Side-chain swaps in a minibinder against leucine dehydrogenase

The target is a bacterial leucine dehydrogenase, an enzyme that uses NAD+ to deaminate branched-chain amino acids. The site is built mostly from loops, with some helix and strand residues, and mixes charged side chains with nonpolar patches. The binder is a 72-residue miniprotein with a helix and five strands. All structures and binding effects described here are computed, and none has been measured.

Target sequence: MSIFSHSAYDKHEQVAFYQDAKSGLKAIIAVHNTNLGPSLGGCRMWPYADDGEALNDVLRLSRGMTYKSAMAGLKLGGGKSVIIGDPRKEKTPELLRAMGEFINTLGGRYITAEDSGTSVADMSIIGETTEYVSGLFAGSEYGGDPSPSTAYGVFVGLKAAVEHRWGKTDLTGLKVSIQGVGNVGFRLGKLLKDAGAELFVTDIFQDNIDRAVTELGAIAVTADEIFDLDVDLFAPCAMGAILNDDTISRLKVGAVAGAANNQLAEERHAAALREKGILYAPDYVINAGGIIDVYYQQKGDYDAAEVRAHIEEIGSTMKEVFERADETGETTAHVADRIAEERFGHHSVTGDTENKSGTVAA

Starting binder sequence: RRARVYIRDEDGKVLLSYEILYEQIFDIFRFFRSQGDFVEVEFHLLSPNTFQERNVTRSGKTYYQEAVVEED

Computed backbone of the complex, before any changes:
Amino acid sequence: MSIFSHSAYDKHEQVAFYQDAKSGLKAIIAVHNTNLGPSLGGCRMWPYADDGEALNDVLRLSRGMTYKSAMAGLKLGGGKSVIIGDPRKEKTPELLRAMGEFINTLGGRYITAEDSGTSVADMSIIGETTEYVSGLFAGSEYGGDPSPSTAYGVFVGLKAAVEHRWGKTDLTGLKVSIQGVGNVGFRLGKLLKDAGAELFVTDIFQDNIDRAVTELGAIAVTADEIFDLDVDLFAPCAMGAILNDDTISRLKVGAVAGAANNQLAEERHAAALREKGILYAPDYVINAGGIIDVYYQQKGDYDAAEVRAHIEEIGSTMKEVFERADETGETTAHVADRIAEERFGHHSVTGDTENKSGTVAA
Amino acid sequence: RRARVYIRDEDGKVLLSYEILYEQIFDIFRFFRSQGDFVEVEFHLLSPNTFQERNVTRSGKTYYQEAVVEED
């Protein structure tokens, strides 16, 4: 195992390994970048097959959080922690306190949060031995429900996509297929309906379909049919890897703009969308409204107008992504990554350490 | 590495399945949880390559997200 030559290593500022024999803790923390502020990322507990898998995760996910934070205009860098172990069998208060001691040794360079295998309650125990704990990923458990803000951010980014693709600011008569009409997708649907769009919906839960039909006048379709529809825009709001060889071959849309995480099955599918003339709104940019809202909830002095204005910057960020993609011929996914790198100073450092977002630390 | 995700009901019936990259599992599981009114979430390791989340709604309905990781 070679840290600096590891394929997932990308100028990570610090990678720390920790073992505590008394509690049984084995953990890794990666601090990717702190140019925009302290690194923040979830604490994952998983029974990794070996240390190499744990290292790969912590390197990739800490980097990913830097990009997400930069494009969301947050004053945070990317970090991540992993605890190697089975959370059902090995997670004890002693182990969690030892993790807090480990986090504390980094002196605030890393702020932990809930992730797979840990809970808000576990963060409270970690917080007994460190102050560097955040509820950023706790969702509604820590504060107000972020789903309205996520949906609003997607709606703003979707409007930027429509304007770029068709030159229109009016959504009247726009045909939109929405995969997933749960907490976020339903709210997106309401925003679209109120703007005059015609909706085609699917969901694995029939109650969600029925609500969208009744309240939004949506047309229900099957999970398979939704990819074959002759509609203008596809909004994936349910599951990852939905943009793959099969679905891209079937889609007839001019644009994709939705809330789901990890919409591309593989990196190459961004090029496949571009080759087919489908404008792709990068998922981690467009779906950031919720994390922006929770960031302000955690920060204190919550001001709804300030939060809304910050979420609306998703529109100008999407416009920048689309325009540069046209200019360079690169995919929107790749361009989003380049803009993120410019904002945190990773890739294009030429003496400029400031980001383009007015909400990022200066 | 790839993984196959299954969403199952309480009786084990597959409601949906699809293929993803290994690194996508955690964000996909988290997004699924955020779209429903789930009040209980339990993580299970079923085998060295099979990860499962048991998710229970406020109404008491149980759903499973299961990821089967492909061996290299």
């Amino acid at each position: 195992m070679s840290i600096f030559s590891h394929s997932a290593y990308d100028k990570h500022e610090q990678v720390a390994f920790y073992q505590d024999a008394k509690s049984g803790l084995k953990a890794i923390i990666a601090v990717h970048n702190t140019n925009l502020g302290p690194s923040l990322g979830g604490c994952r507990m998983w029974p990794y097959a070996d240390d190499g898998e744990a290292l790969n995760d912590v390197l990739r996910l800490s980097r990913g959080m830097t990009y997400k934070s930069a494009m969301a205009g947050l004053k945070l860098g990317g970090g991540k922690s992993v605890i190697i172990g089975d959370p059902r069998k090995e997670k004890t208060p002693e182990l969690l306190r030892a993790m807090g001691e480990f986090i504390n040794t980094l002196g605030g360079r890393y702020i932990t949060a809930e992730d797979s295998g840990t809970s808000v309650a576990d963060m409270s125990i970690i917080g007994e031995t460190t102050e560097y704990v955040s509820g950023l990923f706790a969702g509604s458990e820590y504060g107000g429900d972020p789903s309205p803000s996520t949906a609003y951010g997607v709606f703003v980014g979707l409007k930027a996509a429509v304007e770029h693709r068709w030159g229109k600011t009016d959504l009247t008569g726009l045909k939109v297929s929405i995969q997933g009409v749960g907490n976020v997708g339903f709210r997106l649907g309401k925003l679209l309906k109120d703007a005059g769009a015609e909706l085609f919906v699917t969901d694995i839960f029939q109650d969600n379909i029925d609500r969208a039909v009744t309240e939004l006048g949506a047309i229900a379709v099957t999970a398979d049919e939704i990819f074959d529809l002759d509609v203008d825009l596809f909004a994936p709001c349910a599951m990852g890897a939905i943009l793959n060889d099969d679905t891209i071959s079937r889609l007839k849309v001019g644009a994709v703009a939705g809330a789901a995480n990890n919409q591309l099955a593989e990196e190459r599918h961004a090029a496949a969308l571009r080759e087919k003339g489908i404008l792709y709104a990068p998922d981690y940019v467009i779906n950031a409204g919720g994390i922006i809202d929770v960031y302000y909830q955690q920060k204190g002095d919550y001001d709804a107008a300030e939060v809304r204005a910050h979420i609306e910057e998703i529109g100008s960020t999407m416009k920048e992504v689309f325009e540069r993609a046209d200019e360079t011929g690169e995919t929107t996914a790749h361009v989003a990554d380049r803009i993120a790198e410019e904002r945190f100073g990773h890739h294009s450092v030429t003496g400029d350490t400031e980001n383009k977002s007015g909400t990022v630390a200066a | 590495r790839r993984a196959r995700v299954y969403i199952r009901d309480e009786d084990g019936k597959v409601l949906l399945s699809y293929e993803i990259l290994y690194e996508q599992i955690f964000d996909i599981f988290r997004f699924f949880r955020s779209q429903g009114d789930f009040v209980e979430v339990e993580f299970h390791l079923l085998s060295p390559n099979t990860f499962q989340e048991r998710n229970v709604t406020r109404s008491g309905k149980t759903y499973y997200q299961e990821a089967v990781v492909e061996e290299d």

The first variant, Ile7→Arg/Tyr63→Trp, is predicted to weaken binding. In the starting design, these two strand residues rest against the target's Ile204 and Phe205, respectively. The variant has no reliable modelled placement, so its contacts are unknown. A charge beside a nonpolar patch or an oversized ring could each be responsible.

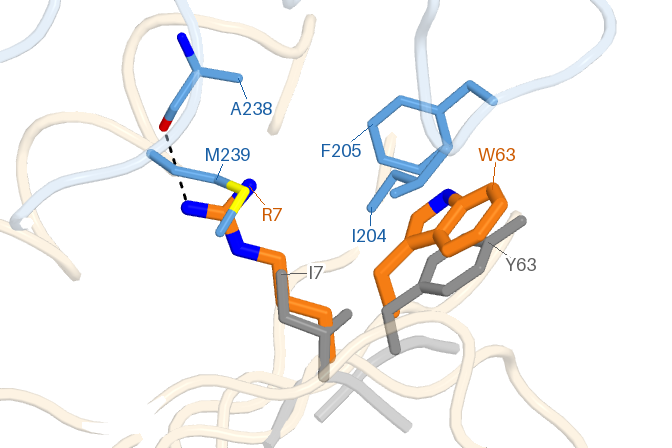
Ile7→Arg/Tyr63→Trp, with old side chains in gray, new ones in orange, and target residues Ile204, Phe205, Ala238 and Met239 in blue. Only one of the repeated predictions is pictured each time, with dashes for its possible hydrogen bonds; the discussion ignores those that don't recur across predictions.

With Leu21→Phe/Asp27→Ser, the modelled interface deteriorates. Binder Leu21, on the second strand, only grazes target Ala265 and Glu266, while Asp27 in the binder's helix lies at the edge of target Asn261 and Asn262. These faint contacts do not explain the loss, and the variant cannot be placed with confidence.

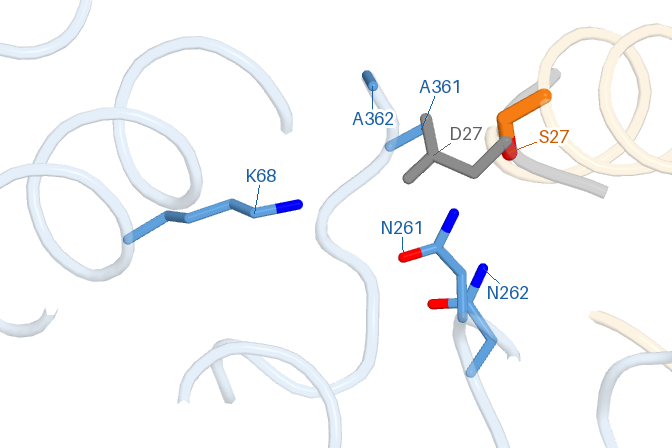
Asp27→Ser, shown with target residues including Lys68, Asn261 and Asn262.

Arg2→Met/Arg33→Leu is expected to be a weaker binder than the starting design. Arg2, on the binder's first strand, forms a salt bridge with target Glu266, whereas Arg33 in its helix has no consistent partner. Methionine cannot keep that charge pair, which is a plausible cause, but the swaps come together and yield no dependable structure.

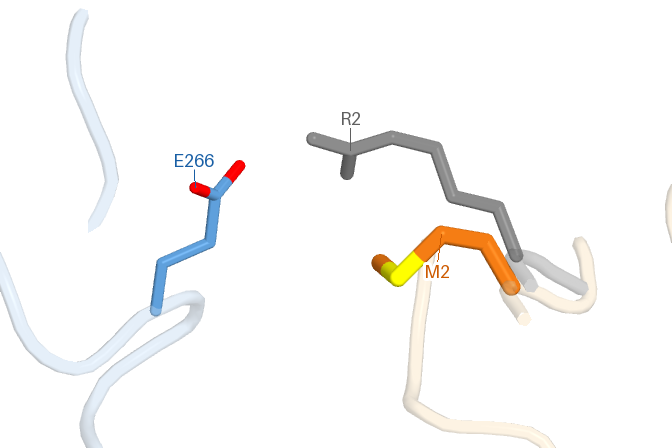
Arg2→Met beside target Glu266.

Leu21→Arg leaves predicted binding about the same. Where leucine brushes the target, arginine makes a hydrogen bond to the backbone of target Ala265, and the backbone of binder Glu23 gains one to target Arg60. Such bonds may do little more than replace bonds to water. The starting design remains the current lead.

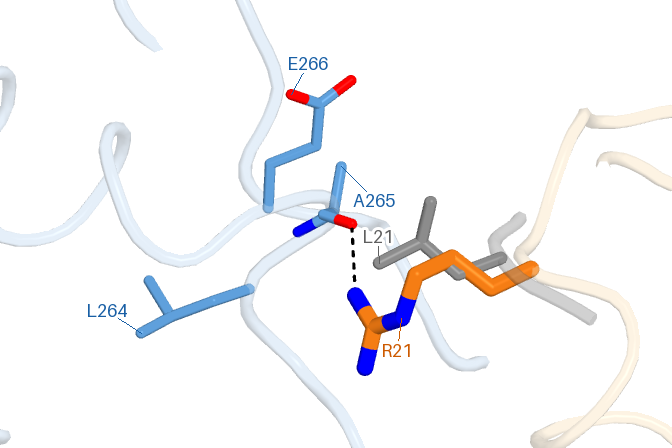
Leu21→Arg with target Leu264, Ala265 and Glu266.

Glu19→Val makes no appreciable difference to the modelled complex. Either side chain at this second-strand position only skims target Ala241, so there is probably little to gain or lose. A salt bridge appears between binder Asp27 and target Arg44 without a net benefit, and the swap is not kept.

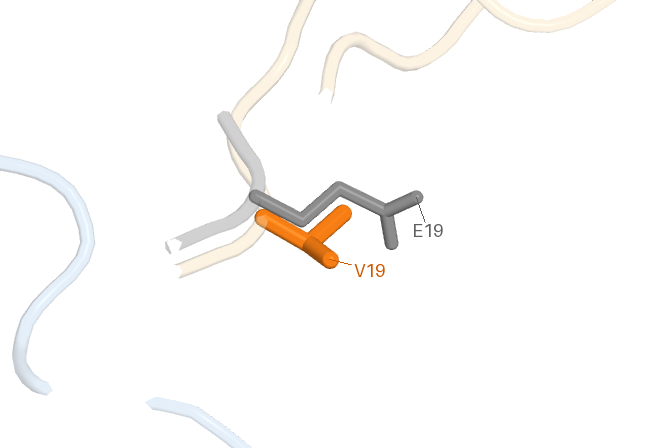
Glu19→Val, with no target residue near enough to be drawn.

Leu21→Trp/Gln24→Ile is expected to bind about as well as the current lead. The tryptophan hydrogen-bonds to the backbone of target Ala265 and lies against Glu266. In the helix, isoleucine keeps glutamine's contact with target Asn262 but gives up its hydrogen bond to the backbone of Leu264. A gain may offset a loss, or both may be minor. Neither swap is retained.

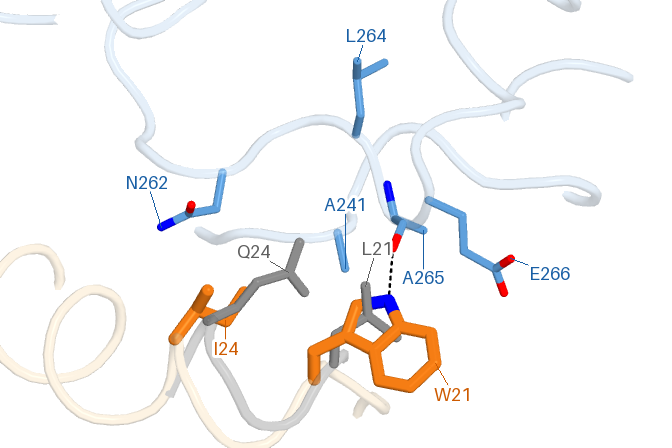
Leu21→Trp/Gln24→Ile among target Ala241, Asn262, Leu264, Ala265 and Glu266.

Leu21→Lys/Asp27→Asn is predicted to destabilize the complex. Both original residues touch the target only lightly, and the variant gives no trustworthy arrangement to inspect. Since binder position 21 accepts arginine, and both variants that remove Asp27 fare worse, the aspartate's charge is the likelier loss. No variant changes it alone, so this remains an inference.

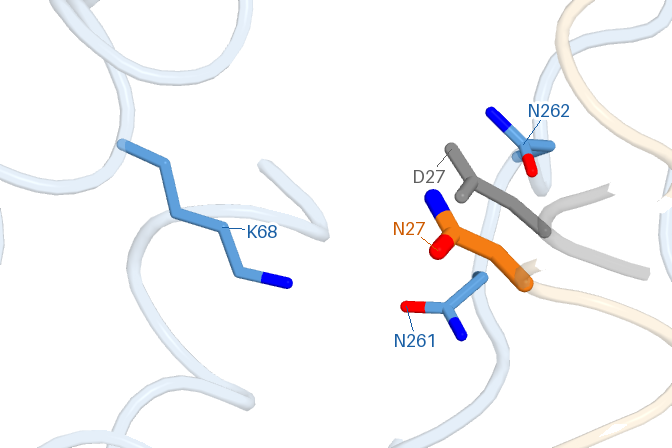
Asp27→Asn near target Lys68, Asn261 and Asn262.

For Ile20→Val/Phe31→Leu, predicted binding is essentially unchanged. Valine preserves the second strand's contact with target Ala241. In the helix, phenylalanine sits against target Cys237, Ala238, Ala259 and Ala260, while leucine meets Ala238, Met239 and Ala260. Elsewhere, polar links to target Glu53, Arg60 and Arg44 form as those to Asn183 disappear. Smaller nonpolar residues seem adequate here, but the starting design stays the current lead.

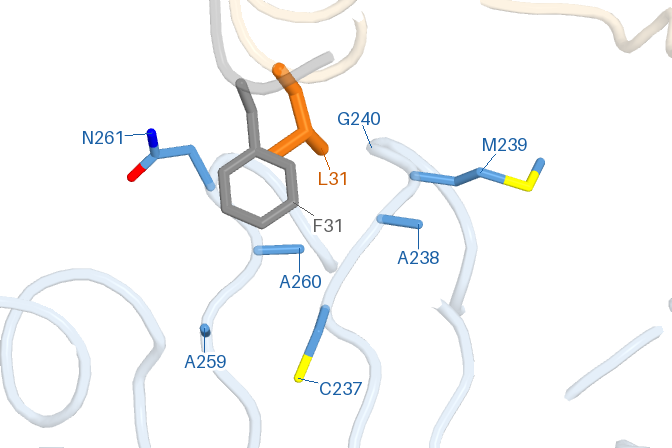
Phe31→Leu with the target segments Cys237 to Gly240 and Ala259 to Asn261.

Phe26→Pro is predicted to strengthen binding greatly. In the binder's helix, phenylalanine contacts target Arg44, Trp46 and Ser116. Proline still meets Arg44 and Trp46, and its backbone now hydrogen-bonds to Ser116. The binder shifts, its Tyr22 and Glu23 gaining hydrogen bonds to target Glu53 and Arg60, while some contacts with target Asn262, Ala259 and Asn183 lapse. The compact ring probably lets the helix seat better, and its rigidity may help to shape the early part of that helix. This variant becomes the current lead.

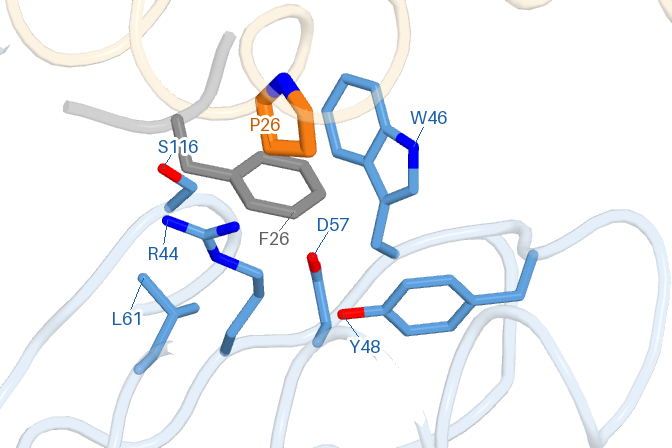
Phe26→Pro with target residues including Arg44, Trp46 and Ser116.

The modelled interface improves with Tyr22→Lys/Ser59→Arg. At the start of the helix, lysine replaces tyrosine's hydrogen bond and packing against target Glu53 with a salt bridge. In a binder loop, arginine pairs with target Asp207, which serine scarcely reaches. Binder Glu23 also gains a hydrogen bond to target Asn56 and a salt bridge with Arg60. Each swap puts a positive charge opposite a carboxylate, and this variant alone cannot apportion the credit. Both are carried forward.

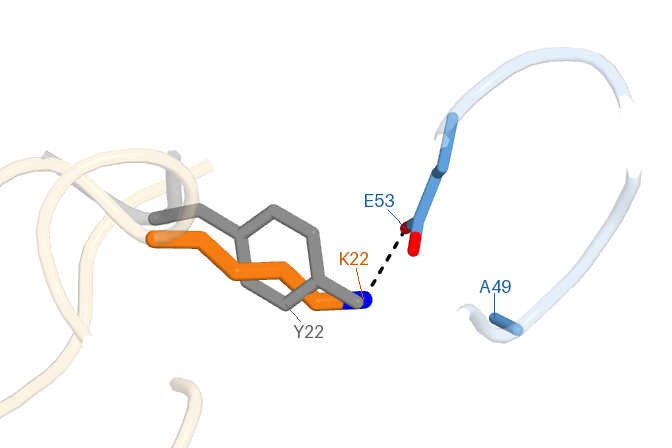
Tyr22→Lys beside target Ala49 and Glu53.

Ile20→Tyr/His44→Tyr has little effect on predicted stability. Binder Ile20 now makes only glancing contact with target Ala241, whereas tyrosine covers Gly240 and Ala241 and hydrogen-bonds to the Gly240 backbone. On the third strand, either residue at position 44 leans on target Arg88. The added contacts bring no evident advantage, and the current lead stands.

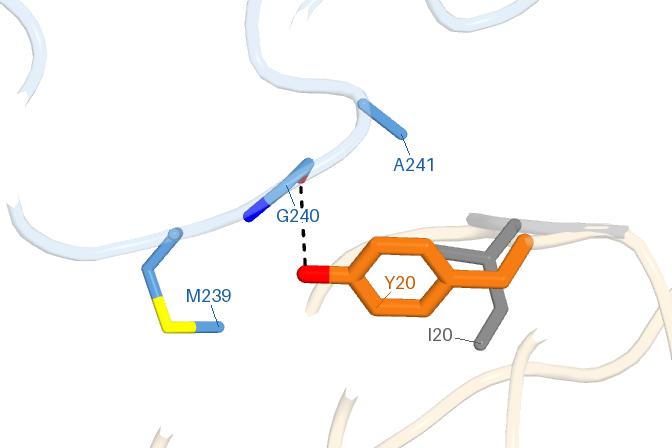
Ile20→Tyr with target Met239, Gly240 and Ala241.

Arg30→Tyr/Gln35→Met, both in the helix, is predicted to neither strengthen nor weaken binding. Tyrosine loses arginine's salt bridge with target Glu114, stays against Asp115 and Ser116, and adds a backbone hydrogen bond to Ser116. Methionine settles on target Ala238, where glutamine's contact is loose. New polar contacts from binder Asp27 and Arg33 may compensate for the lost bridge. The pair is not carried forward.

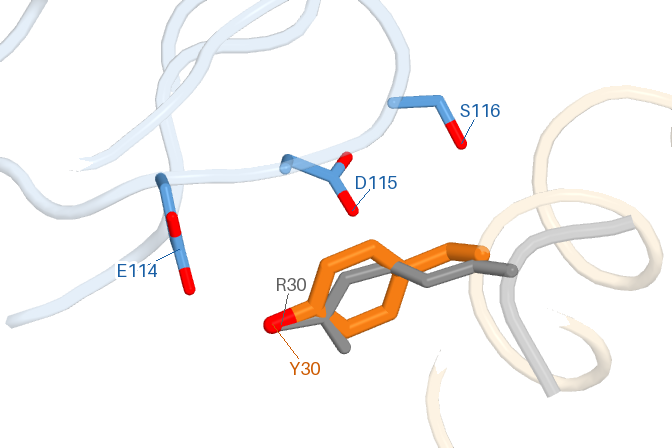
Arg30→Tyr alongside target Glu114, Asp115 and Ser116.

With Arg59→His, expected binding holds steady. The salt bridge with target Asp207 disappears, and histidine finds no lasting partner. This suggests that the bridge contributes little, and that binder Lys22 accounts for most of the earlier paired gain. The current lead keeps Arg59.

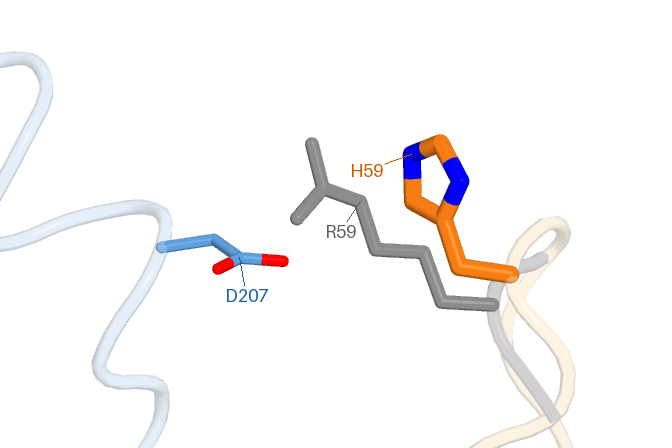
Arg59→His with target Asp207.

Phe31→Gln/Gln65→Ile is predicted to stabilize the complex. Phenylalanine offers only nonpolar contact to target Cys237, Ala238, Met239 and Ala260. Glutamine stays against Met239 and hydrogen-bonds to the backbones of target Gly240 and Asn261. On the fifth strand, Ile65 just reaches target Met239, where Gln65 has no stable contact. Binder Tyr18 also gains a hydrogen bond to the target's Gly240 backbone and contacts with Ala241 and Ile242. An amide can satisfy backbone groups that neither phenylalanine nor leucine can, making position 31 the likelier source of the gain, though it is not isolated. Both swaps join the current lead.

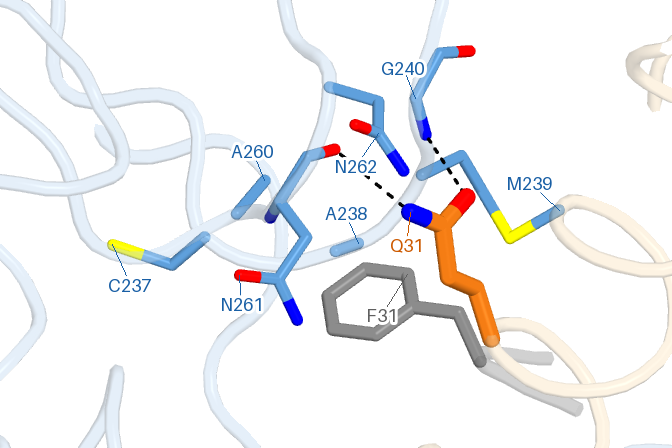
Phe31→Gln with target Cys237 to Gly240 and Ala260 to Asn262.

Leu21→Asp/Pro26→Phe is expected to be a far weaker binder. The restored phenylalanine contacts target Arg44, Trp46 and Ser116 but lacks the backbone hydrogen bond to Ser116, and binder Tyr18 loses its links to target Gly240 and Ile242. The aspartate hardly meets target Ala265, though its charge could be unwelcome near Glu266. Given the large effect of Phe26→Pro alone, its reversal is probably the main cause. Both swaps are dropped.

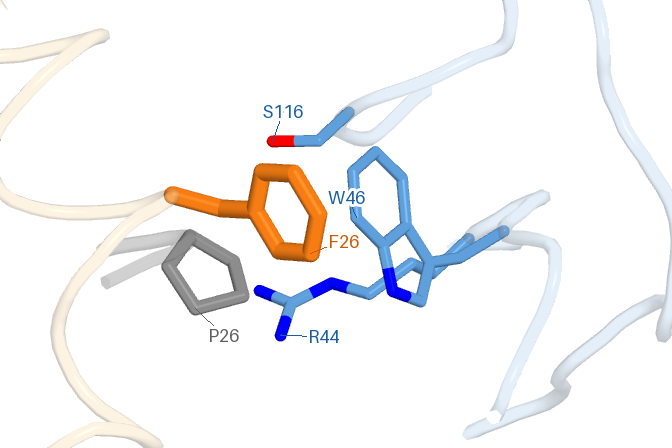
Pro26→Phe with target Arg44, Trp46 and Ser116.

The best design overall carries Tyr22→Lys/Phe26→Pro/Phe31→Gln/Ser59→Arg/Gln65→Ile. It is predicted to bind far more strongly than the starting design, and its interface is modelled with confidence.

Final binder sequence: RRARVYIRDEDGKVLLSYEILKEQIPDIFRQFRSQGDFVEVEFHLLSPNTFQERNVTRRGKTYYIEAVVEED

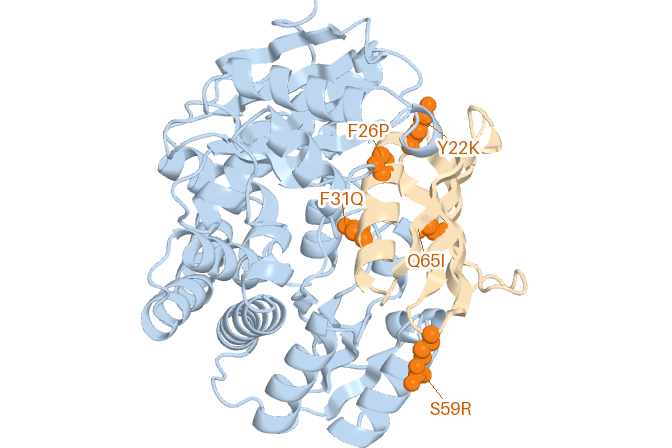
The final complex, with the target in pale blue, the binder in pale orange, and side chains that differ from the start as orange spheres.

For this target, the predictions favor an interface centered on the binder's helix. The clearest preference is for proline at position 26, against target Arg44 and Trp46. Paired swaps also support a positive charge at 22, facing target Glu53, and an amide at 31 that reaches the backbone of target Gly240 and Asn261. Acidic residues suit binder positions 23 and 27: in the final model both pair with target Arg60, and the latter also with Arg44.

Around these, the model places nonpolar and aromatic side chains on the target's hydrophobic patches, though none of the following is varied alone. Binder Ile25, Phe29, Phe43 and Phe51 gather around target Trp46, binder Ile7, Phe32, Phe38 and Tyr63 cover the patch formed by target Ile204, Phe205 and Met239, and binder Tyr18 lies along target Gly240 to Ile242. The swaps tried at binder positions 19, 20, 24, 30, 35 and 44 change little, as do arginine or tryptophan at 21 and histidine at 59. The predictions argue against phenylalanine at 26 and, less certainly, against removing the charge of binder Asp27 or Arg2 or disturbing the Ile7 and Tyr63 pair.